# Reshaping a minibinder against bacterial 3-oxoacyl-ACP reductase

The target, a bacterial 3-oxoacyl-ACP reductase: MWDAATRLLLTSVVELTRAVLPGMKERGWGRILNITSISVKQPVDNLMLSNSLRAAVTGMARTLATEVAPFGITVNNILPGYTRTARVENLAQAIATRDGIAPAEAQARWENEIPMRRLGEPREFGALAAFLCSERASYITATSIPVDGGWIKGLL

The starting minibinder, 64 residues long: MTEDEFIERAEEKITEIVEEFFDSDEERQLTIVVPRKDGKWYVAVTFFGPGSKPRIWTLDDLEE

A model of the two together, with the target as the first chain:
Amino acid sequence: MWDAATRLLLTSVVELTRAVLPGMKERGWGRILNITSISVKQPVDNLMLSNSLRAAVTGMARTLATEVAPFGITVNNILPGYTRTARVENLAQAIATRDGIAPAEAQARWENEIPMRRLGEPREFGALAAFLCSERASYITATSIPVDGGWIKGLL
Amino acid sequence: MTEDEFIERAEEKITEIVEEFFDSDEERQLTIVVPRKDGKWYVAVTFFGPGSKPRIWTLDDLEE
């Protein structure tokens, strides 16, 4: 399990990055954006492999950002929180059935943990990702930015 | 393409891709790479899962 997870979550990023960097350096411009998870700043229970390996991606990205910055290349991470999707809706339904409550009540359990009291929408993540990939984000690098409605409690 | 047009089109495409990504029960890694800034540049998105192959989209795929 660890070997397969390492290939999927970490090695894949390393290989993609190594493949694209020479061209980016030659052009003096590039954007690399890793989608990780709020769990790298505030671990989520029962996600040992994901928590561990996304932290490794974060560490690699931080070092890489420093190394490639002189070439006009930015490297950032976005940390998605709980986001409204069909999967989350299906999970809420399953919890509702298991516990004998309404699906909306099951979903409210997540929403109550979020300062904004709602799940994020995929477009709210997409908006930040698009901005970070643009010229307008030219001075933003080496960051890990949550899109989580305030879920992470840590100061930094 | 203007920077505003790039951002608008990139947001639409990235939103579609991440919605598919977030909607999966399987572990995947999503990394977005933009290797060029001029009007012919693209967003490459890869992710891996059990039995999956990496997928790459470009902004040229956003053209009709």
């Amino acid at each position: 399990m660890w070997d397969a997870a390492t290939r999927l979550l970490l090695t894949s990023v390393v290989e993609l990055t190594r493949a694209v960097l020479p061209g980016m350096k030659e052009r003096g411009w590039g954007r690399i954006l890793n989608i990780t998870s709020i769990s790298v700043k505030q671990p989520v229970d029962n996600l040992m492999l994901s928590n561990s390996l996304r932290a490794a991606v974060t560490g690699m990205a931080r070092t890489l950002a420093t190394e490639v910055a002189p070439f006009g290349i930015t490297v950032n991470n976005i940390l998605p929180g709980y986001t409204r999707t069909a999967r989350v809706e299906n999970l809420a339904q399953a919890i509702a059935t298991r516990d004998g409550i309404a699906p909306a009540e099951a979903q409210a359990r997540w929403e109550n943990e979020i300062p904004m009291r709602r799940l994020g929408e995929p477009r709210e993540f997409g908006a930040l990702a698009a901005f970070l990939c643009s010229e307008r984000a030219s001075y933003i690098t080496a960051t890990s930015i949550p899109v989580d409605g305030g879920w992470i409690k840590g100061l930094l | 393409m203007t920077e505003d047009e790039f951002i608008e089109r990139a947001e639409e495409k990235i939103t579609e891709i991440v919605e598919e990504f977030f909607d999966s029960d399987e572990e995947r890694q999503l990394t977005i790479v933009v290797p060029r800034k001029d009007g012919k540049w693209y967003v490459a998105v890869t992710f891996f899962g059990p039995g999956s192959k990496p997928r790459i989209w470009t902004l040229d795929d956003l053209e009709e």

The binder meets the site with a helix and a strand. Its first helix lies along the target helix running from Pro122 to Cys133, where alanines form a low, nonpolar surface, and its acidic residues reach target Arg87, Arg123 and Arg136. Binder residues 30 to 34 pair, backbone to backbone, with the target strand from Arg31 to Ile35. The binder loop entering this strand meets target Leu9, Val13 and Arg54, and the loop leaving it meets target Arg27 and Trp29.

All structures and binding changes here are computed predictions, not measurements. Each mutant is built on the best design so far, called the reference, and compared with it.

## Arg28Glu

Arg28Glu, in the loop before the binder's strand, is predicted to leave binding about the same. Residue 28 hydrogen bonds to target Arg54 through its backbone, and glutamate keeps that bond, which probably explains why the charge can be reversed. The starting design remains the reference.

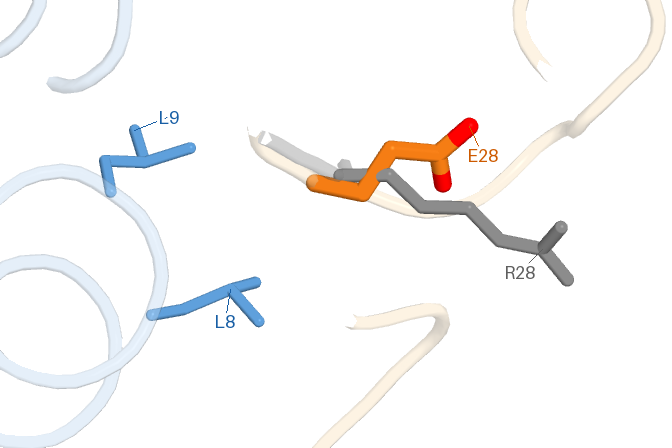
Arg28Glu near target Leu8 and Leu9, with the old side chain in gray, the new one in orange and target residues in blue. The close-ups each come from a single predicted structure, whose polar contacts are dashed; the discussion ignores those that don't recur across predictions.

## Phe21Leu/Glu27Gly/Lys37Pro/Phe48Arg

The Phe21Leu/Glu27Gly/Lys37Pro/Phe48Arg mutant is predicted to bind worse and is set aside. Glycine at loop position 27 gives up the salt bridge to target Arg54, and leucine at helix position 21 loses a marginal contact with target Ile35. Binder Pro37 stays on target Trp29 and adds Glu135, while binder Arg48 still rests on target Leu8. The missing salt bridge is a plausible cause, though the replacements cannot be separated.

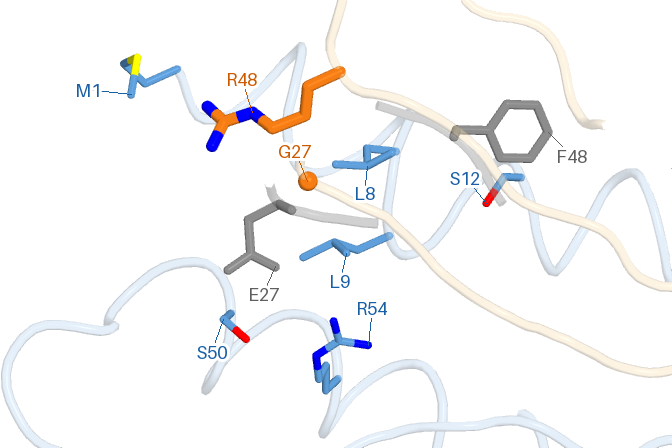
Glu27Gly and Phe48Arg, with target Leu8, Leu9, Ser50 and Arg54.

## Glu3Asp/Ile14Phe/Ser52Gly/Pro54Lys

With Glu3Asp/Ile14Phe/Ser52Gly/Pro54Lys, the design is predicted to bind better, and it becomes the reference. In the binder helix, Phe14 covers target Ala129 and Ala130 as isoleucine does, but also reaches Cys133. Binder Asp3 trades a hydrogen bond to the backbone of target Glu135 for a salt bridge with Arg136. Binder loop positions 52 and 54 make no lasting contact before or after. A broad ring over small side chains and an acid beside an arginine both make chemical sense, but the gain belongs to the set as a whole.

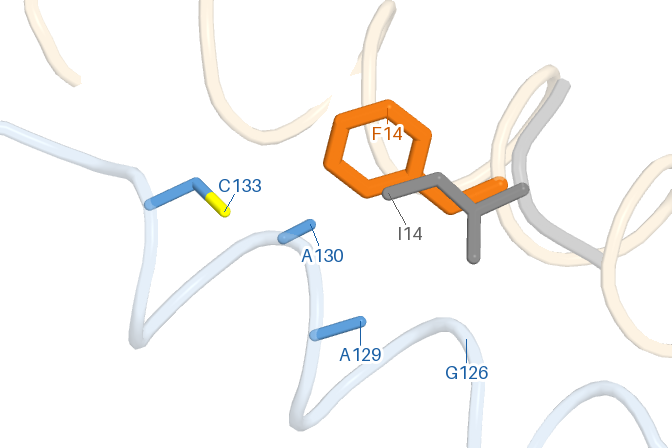
Ile14Phe, with target Gly126, Ala129, Ala130 and Cys133.

## Phe6Lys/Glu27Asp/Arg28Trp/Arg36Glu

Phe6Lys/Glu27Asp/Arg28Trp/Arg36Glu is predicted to bind worse, so the reference stands. Binder Phe6 lays its ring against target Cys133 and Ser134, and lysine finds no stable contact there. The shorter binder Asp27 loses both the salt bridge to target Arg54 and the packing against Leu8 and Leu9. Binder Trp28 picks up target Ile35, and binder Glu36 stays against target Arg27. Binder Asp3 also parts from target Arg136, suggesting that the start of the helix sits less securely.

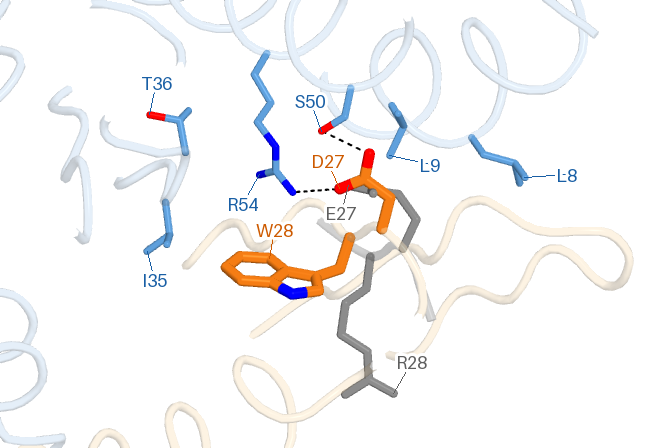
Glu27Asp and Arg28Trp, with target Leu8, Leu9, Ile35, Ser50 and Arg54.

## Phe14Val

Phe14Val alone worsens predicted binding and is not kept. Where the ring spans target Ala129, Ala130 and Cys133, valine only grazes Gly126 and Ala129. The target offers little side-chain bulk here, so the binder probably has to supply it, and valine is also a poorer helix former. This supports a role for Phe14 in the earlier gain, although it does not directly compare phenylalanine with isoleucine.

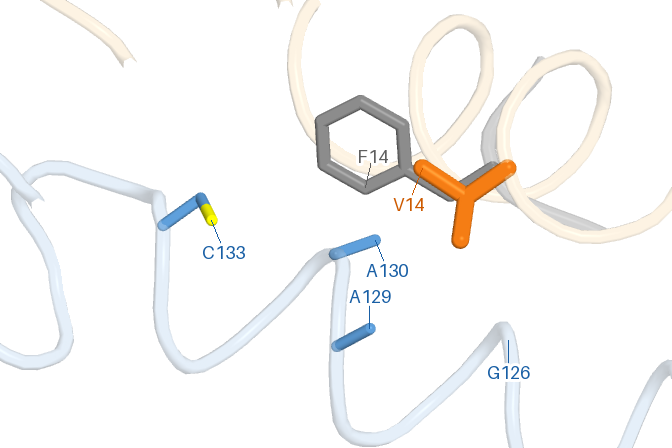
Phe14Val opposite target Gly126, Ala129, Ala130 and Cys133.

## Arg36Lys

The Arg36Lys mutant is predicted to bind about as well as the reference, which is retained. In the loop after the binder's strand, either side chain lies against target Arg27. Both are long, flexible and positive, so the local chemistry hardly changes.

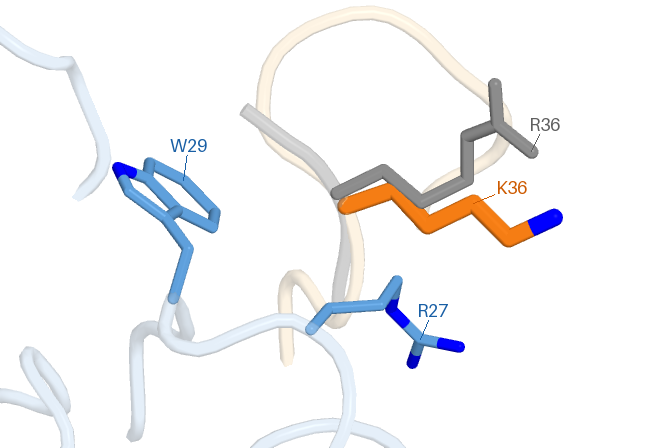
Arg36Lys beside target Arg27 and Trp29.

## Glu19Ala/Ser24Asn/Val33Gln/Gly49Asp

Combining Glu19Ala/Ser24Asn/Val33Gln/Gly49Asp gives a mutant predicted to bind worse, and it is dropped. On the binder strand, Gln33 keeps valine's contacts with target Leu16 and Val20, adds Ile32 and hydrogen bonds to Thr17. Even so, placing an amide among nonpolar side chains may cost more than that bond returns. Binder Asn24 also loses the backbone hydrogen bond that serine makes to target Arg87, so the cause may be shared. Binder Ala19 still meets target Pro122, and binder position 49 remains at the fringe of target Leu8.

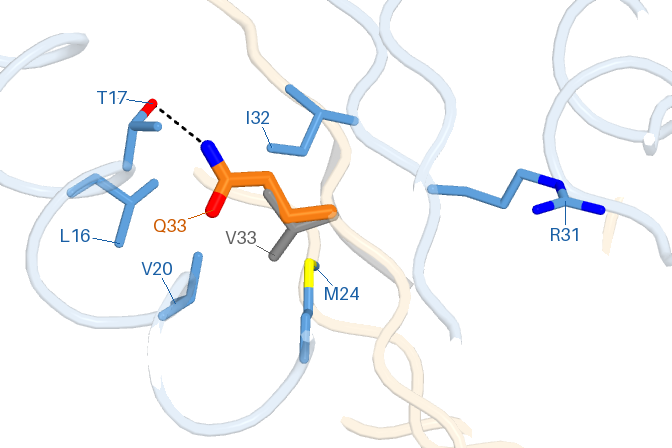
Val33Gln among target Leu16, Thr17, Val20 and Ile32.

## Phe6Leu/Glu11Phe/Asp25Leu/Val34Ala

Phe6Leu/Glu11Phe/Asp25Leu/Val34Ala is predicted to bind far worse and is discarded. Binder Leu6 fails to hold the ring's contacts with target Cys133 and Ser134, and binder Leu25 leaves target Arg87. In the binder strand, Ala34 preserves the backbone pairing with target Arg31 but no longer reaches Cys133. Binder Phe11 spreads over target Arg123, Gly126 and Ala127 without rescuing the mutant. Thinning the packing around target Cys133 from both helix and strand may account for much of the drop.

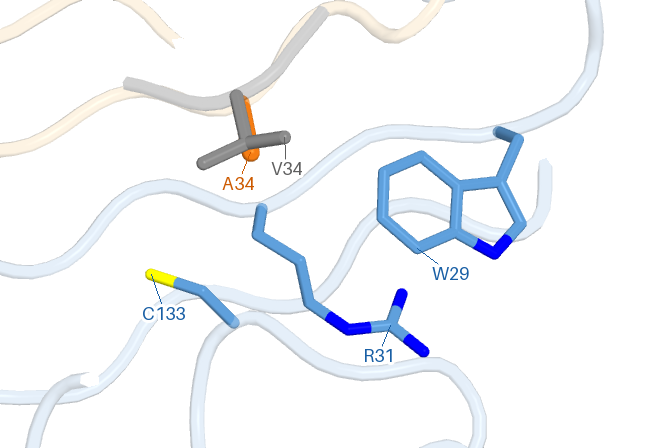
Val34Ala, with target Trp29, Arg31 and Cys133.

## Phe22Met

Predicted binding is essentially unchanged by Phe22Met, late in the binder helix. Methionine touches target Pro80, Thr83 and Phe125 just as phenylalanine does, suggesting that this patch accepts a sizeable nonpolar group with or without a ring. The reference keeps Phe22.

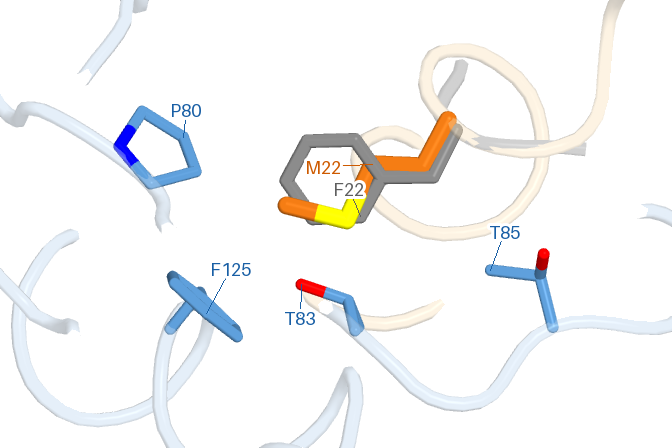
Phe22Met, with target Pro80, Thr83, Thr85 and Phe125.

## Pro50Ala

Pro50Ala makes no appreciable difference to predicted binding and is not carried forward. Neither residue in this binder loop engages the target consistently, and proline's backbone restraint appears dispensable here.

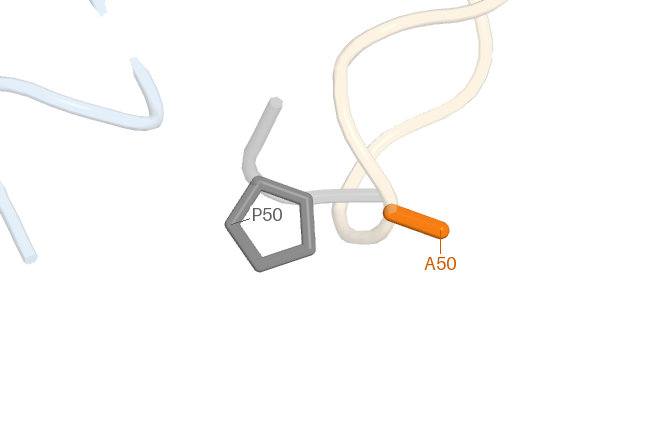
Pro50Ala, with the old binder laid onto the new pose and no target residue close enough to draw.

## Thr15Leu

The Thr15Leu mutant is predicted to bind worse, so threonine stays. Both residues sit in the binder helix against target Pro122 and Arg123. Elsewhere, binder Val18 gains contact with target Pro122 and binder Asp23 loses target Thr85. The larger side chain may nudge the helix, but the contacts do not clearly explain the loss.

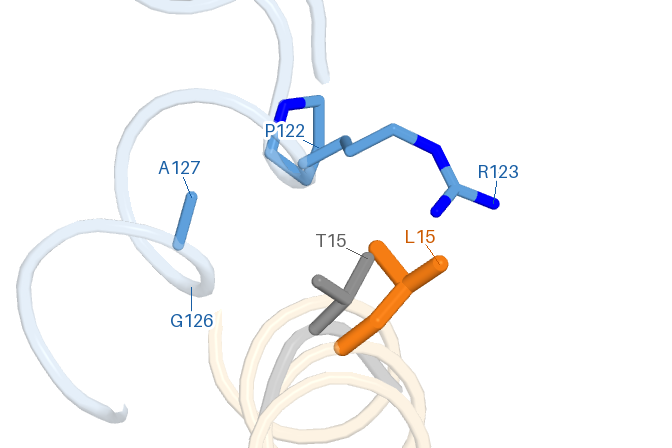
Thr15Leu opposite target Pro122, Arg123, Gly126 and Ala127.

## Lys37Phe

With Lys37Phe, predicted binding stays level and the reference is unchanged. Lysine in this binder loop leans on target Trp29, whereas phenylalanine leans on target Arg27. One peripheral contact seems simply to substitute for another.

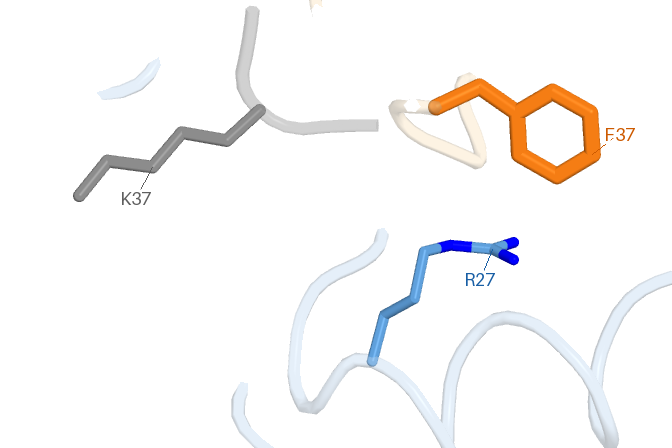
Lys37Phe near target Arg27, with the old binder laid onto the new pose.

## Trp41Tyr

The Trp41Tyr mutant is predicted to bind better and becomes the reference. Tryptophan at this binder loop position has no settled contact, while tyrosine rests against target Trp29, perhaps because the smaller ring fits more readily beside it. The loop before the binder's strand also adjusts: Glu27 gains a hydrogen bond to target Ser50, and Gln29 a backbone hydrogen bond to target Leu8. Some packing along the strand is lost, so the benefit may reflect the overall fit as well as the new aromatic contact.

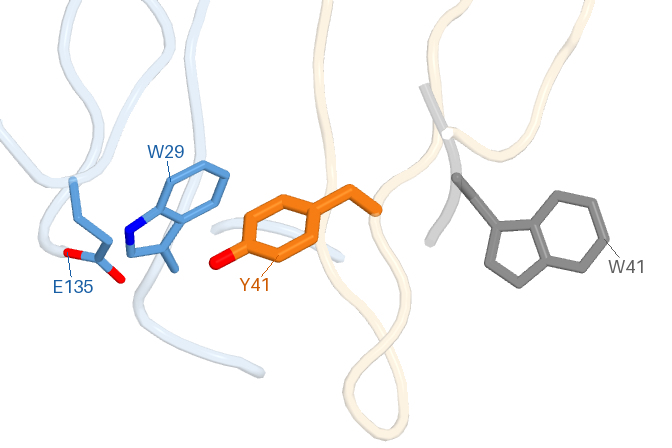
Trp41Tyr beside target Trp29 and Glu135.

## Thr46Val

Thr46Val is predicted to bind worse and is left behind. In its binder loop, threonine touches target Ser12 and Leu16, whereas valine keeps only Leu16. The two are nearly the same shape, so the hydroxyl may suit the serine's polar surroundings better than a methyl does. The bond between binder Gln29 and target Leu8 also disappears, as does the salt bridge from binder Asp3 to target Arg136.

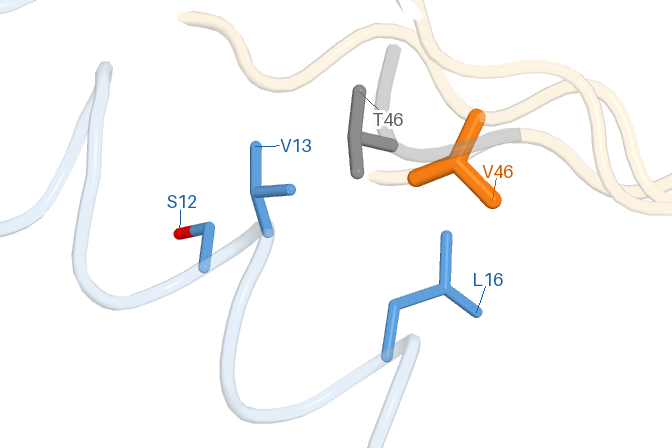
Thr46Val, with target Ser12, Val13 and Leu16.

## Phe47Pro

Phe47Pro improves predicted binding, and this mutant takes over as the reference. Neither residue at this binder loop position holds a contact with the target. Farther away, binder Phe22 gains target Thr85, while binder Glu27 loses target Leu9 and Ser50. Proline might steady a useful loop shape, but the contacts do not account for the improvement.

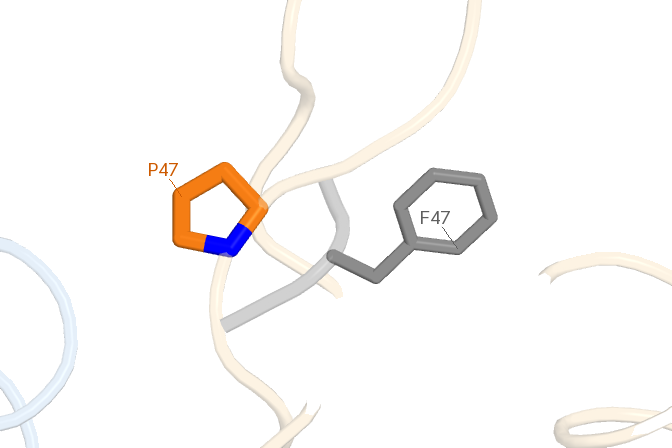
Phe47Pro, with no target residue near enough to be drawn.

## Phe6Gln/Ala10Val/Gln29Thr/Arg36Phe

Phe6Gln/Ala10Val/Gln29Thr/Arg36Phe is predicted to bind far worse, and the reference holds. Binder Gln29 reaches target Val57 and hydrogen bonds to Arg54 and the backbones of Leu8 and Ile35. The shorter threonine loses all of these, though it stays against target Leu9 and Val13 and bonds to the Leu9 backbone. Binder Gln6 comes away from target Cys133 and Ser134, and binder Phe36 cannot make the salt bridge that arginine now forms with target Glu135. Binder Val10 still sits on target Ala130. With losses so widely spread, no single replacement can take the blame.

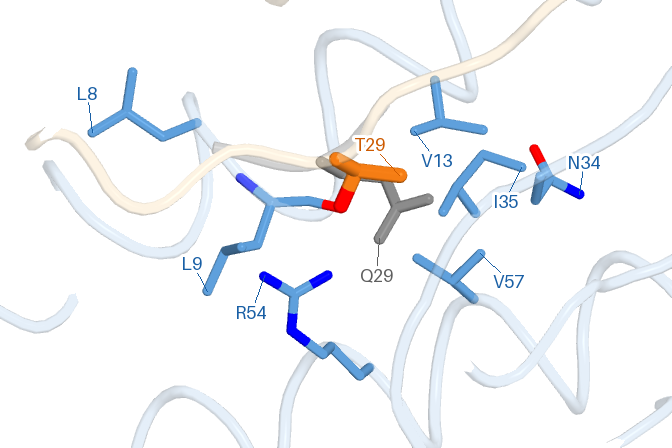
Gln29Thr among target Leu8, Leu9, Val13, Ile35, Arg54 and Val57.

## The final design

The best design carries Glu3Asp/Ile14Phe/Trp41Tyr/Phe47Pro/Ser52Gly/Pro54Lys and is predicted to bind far better than the starting one, with a confidently modelled interface.

Its sequence: MTDDEFIERAEEKFTEIVEEFFDSDEERQLTIVVPRKDGKYYVAVTPFGPGGKKRIWTLDDLEE

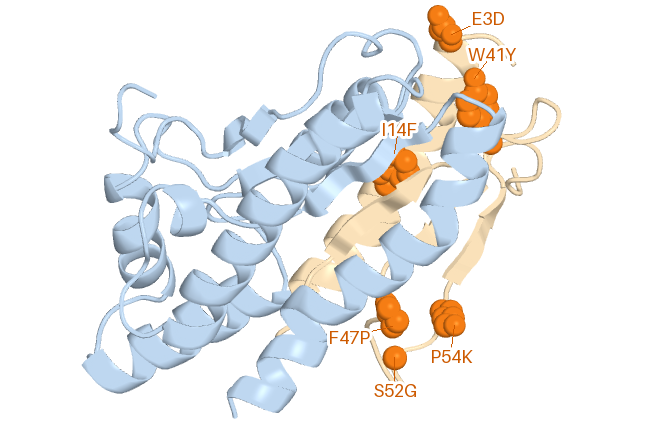
The whole final complex, with the target in pale blue, the binder in pale orange and side chains that differ from the start as orange spheres.

## What this target wants from a binder

The predictions favor a helix that brings nonpolar bulk to the low surface around target Ala129, Ala130 and Cys133. Binder Phe14 has the most direct support. Binder Phe6 also looks valuable, since lysine, leucine and glutamine all lose its contacts, though each appears only alongside other replacements. Bulk is not favored everywhere on the helix: position 22 accepts phenylalanine or methionine, but position 15 prefers threonine to leucine.

The favored designs also pair their strand with target Arg31 to Ile35, using the nonpolar binder Val33 and Val34. Just before the strand, binder Gln29 supplies a long hydrogen-bonding side chain, and around the rim binder Asp3, Asp25 and Glu27 meet target Arg136, Arg87 and Arg54, respectively. Evidence for these comes from contacts and combined replacements. Single replacements support Tyr41, Thr46 and Pro47 in the binder's loops, while positions 28, 37 and 50 tolerate the changes made to them alone, and position 36 tolerates lysine.

The predictions argue against stripping side chains from around target Cys133, putting a polar group against target Leu16 and Val20, or shortening the residues that reach target Arg54.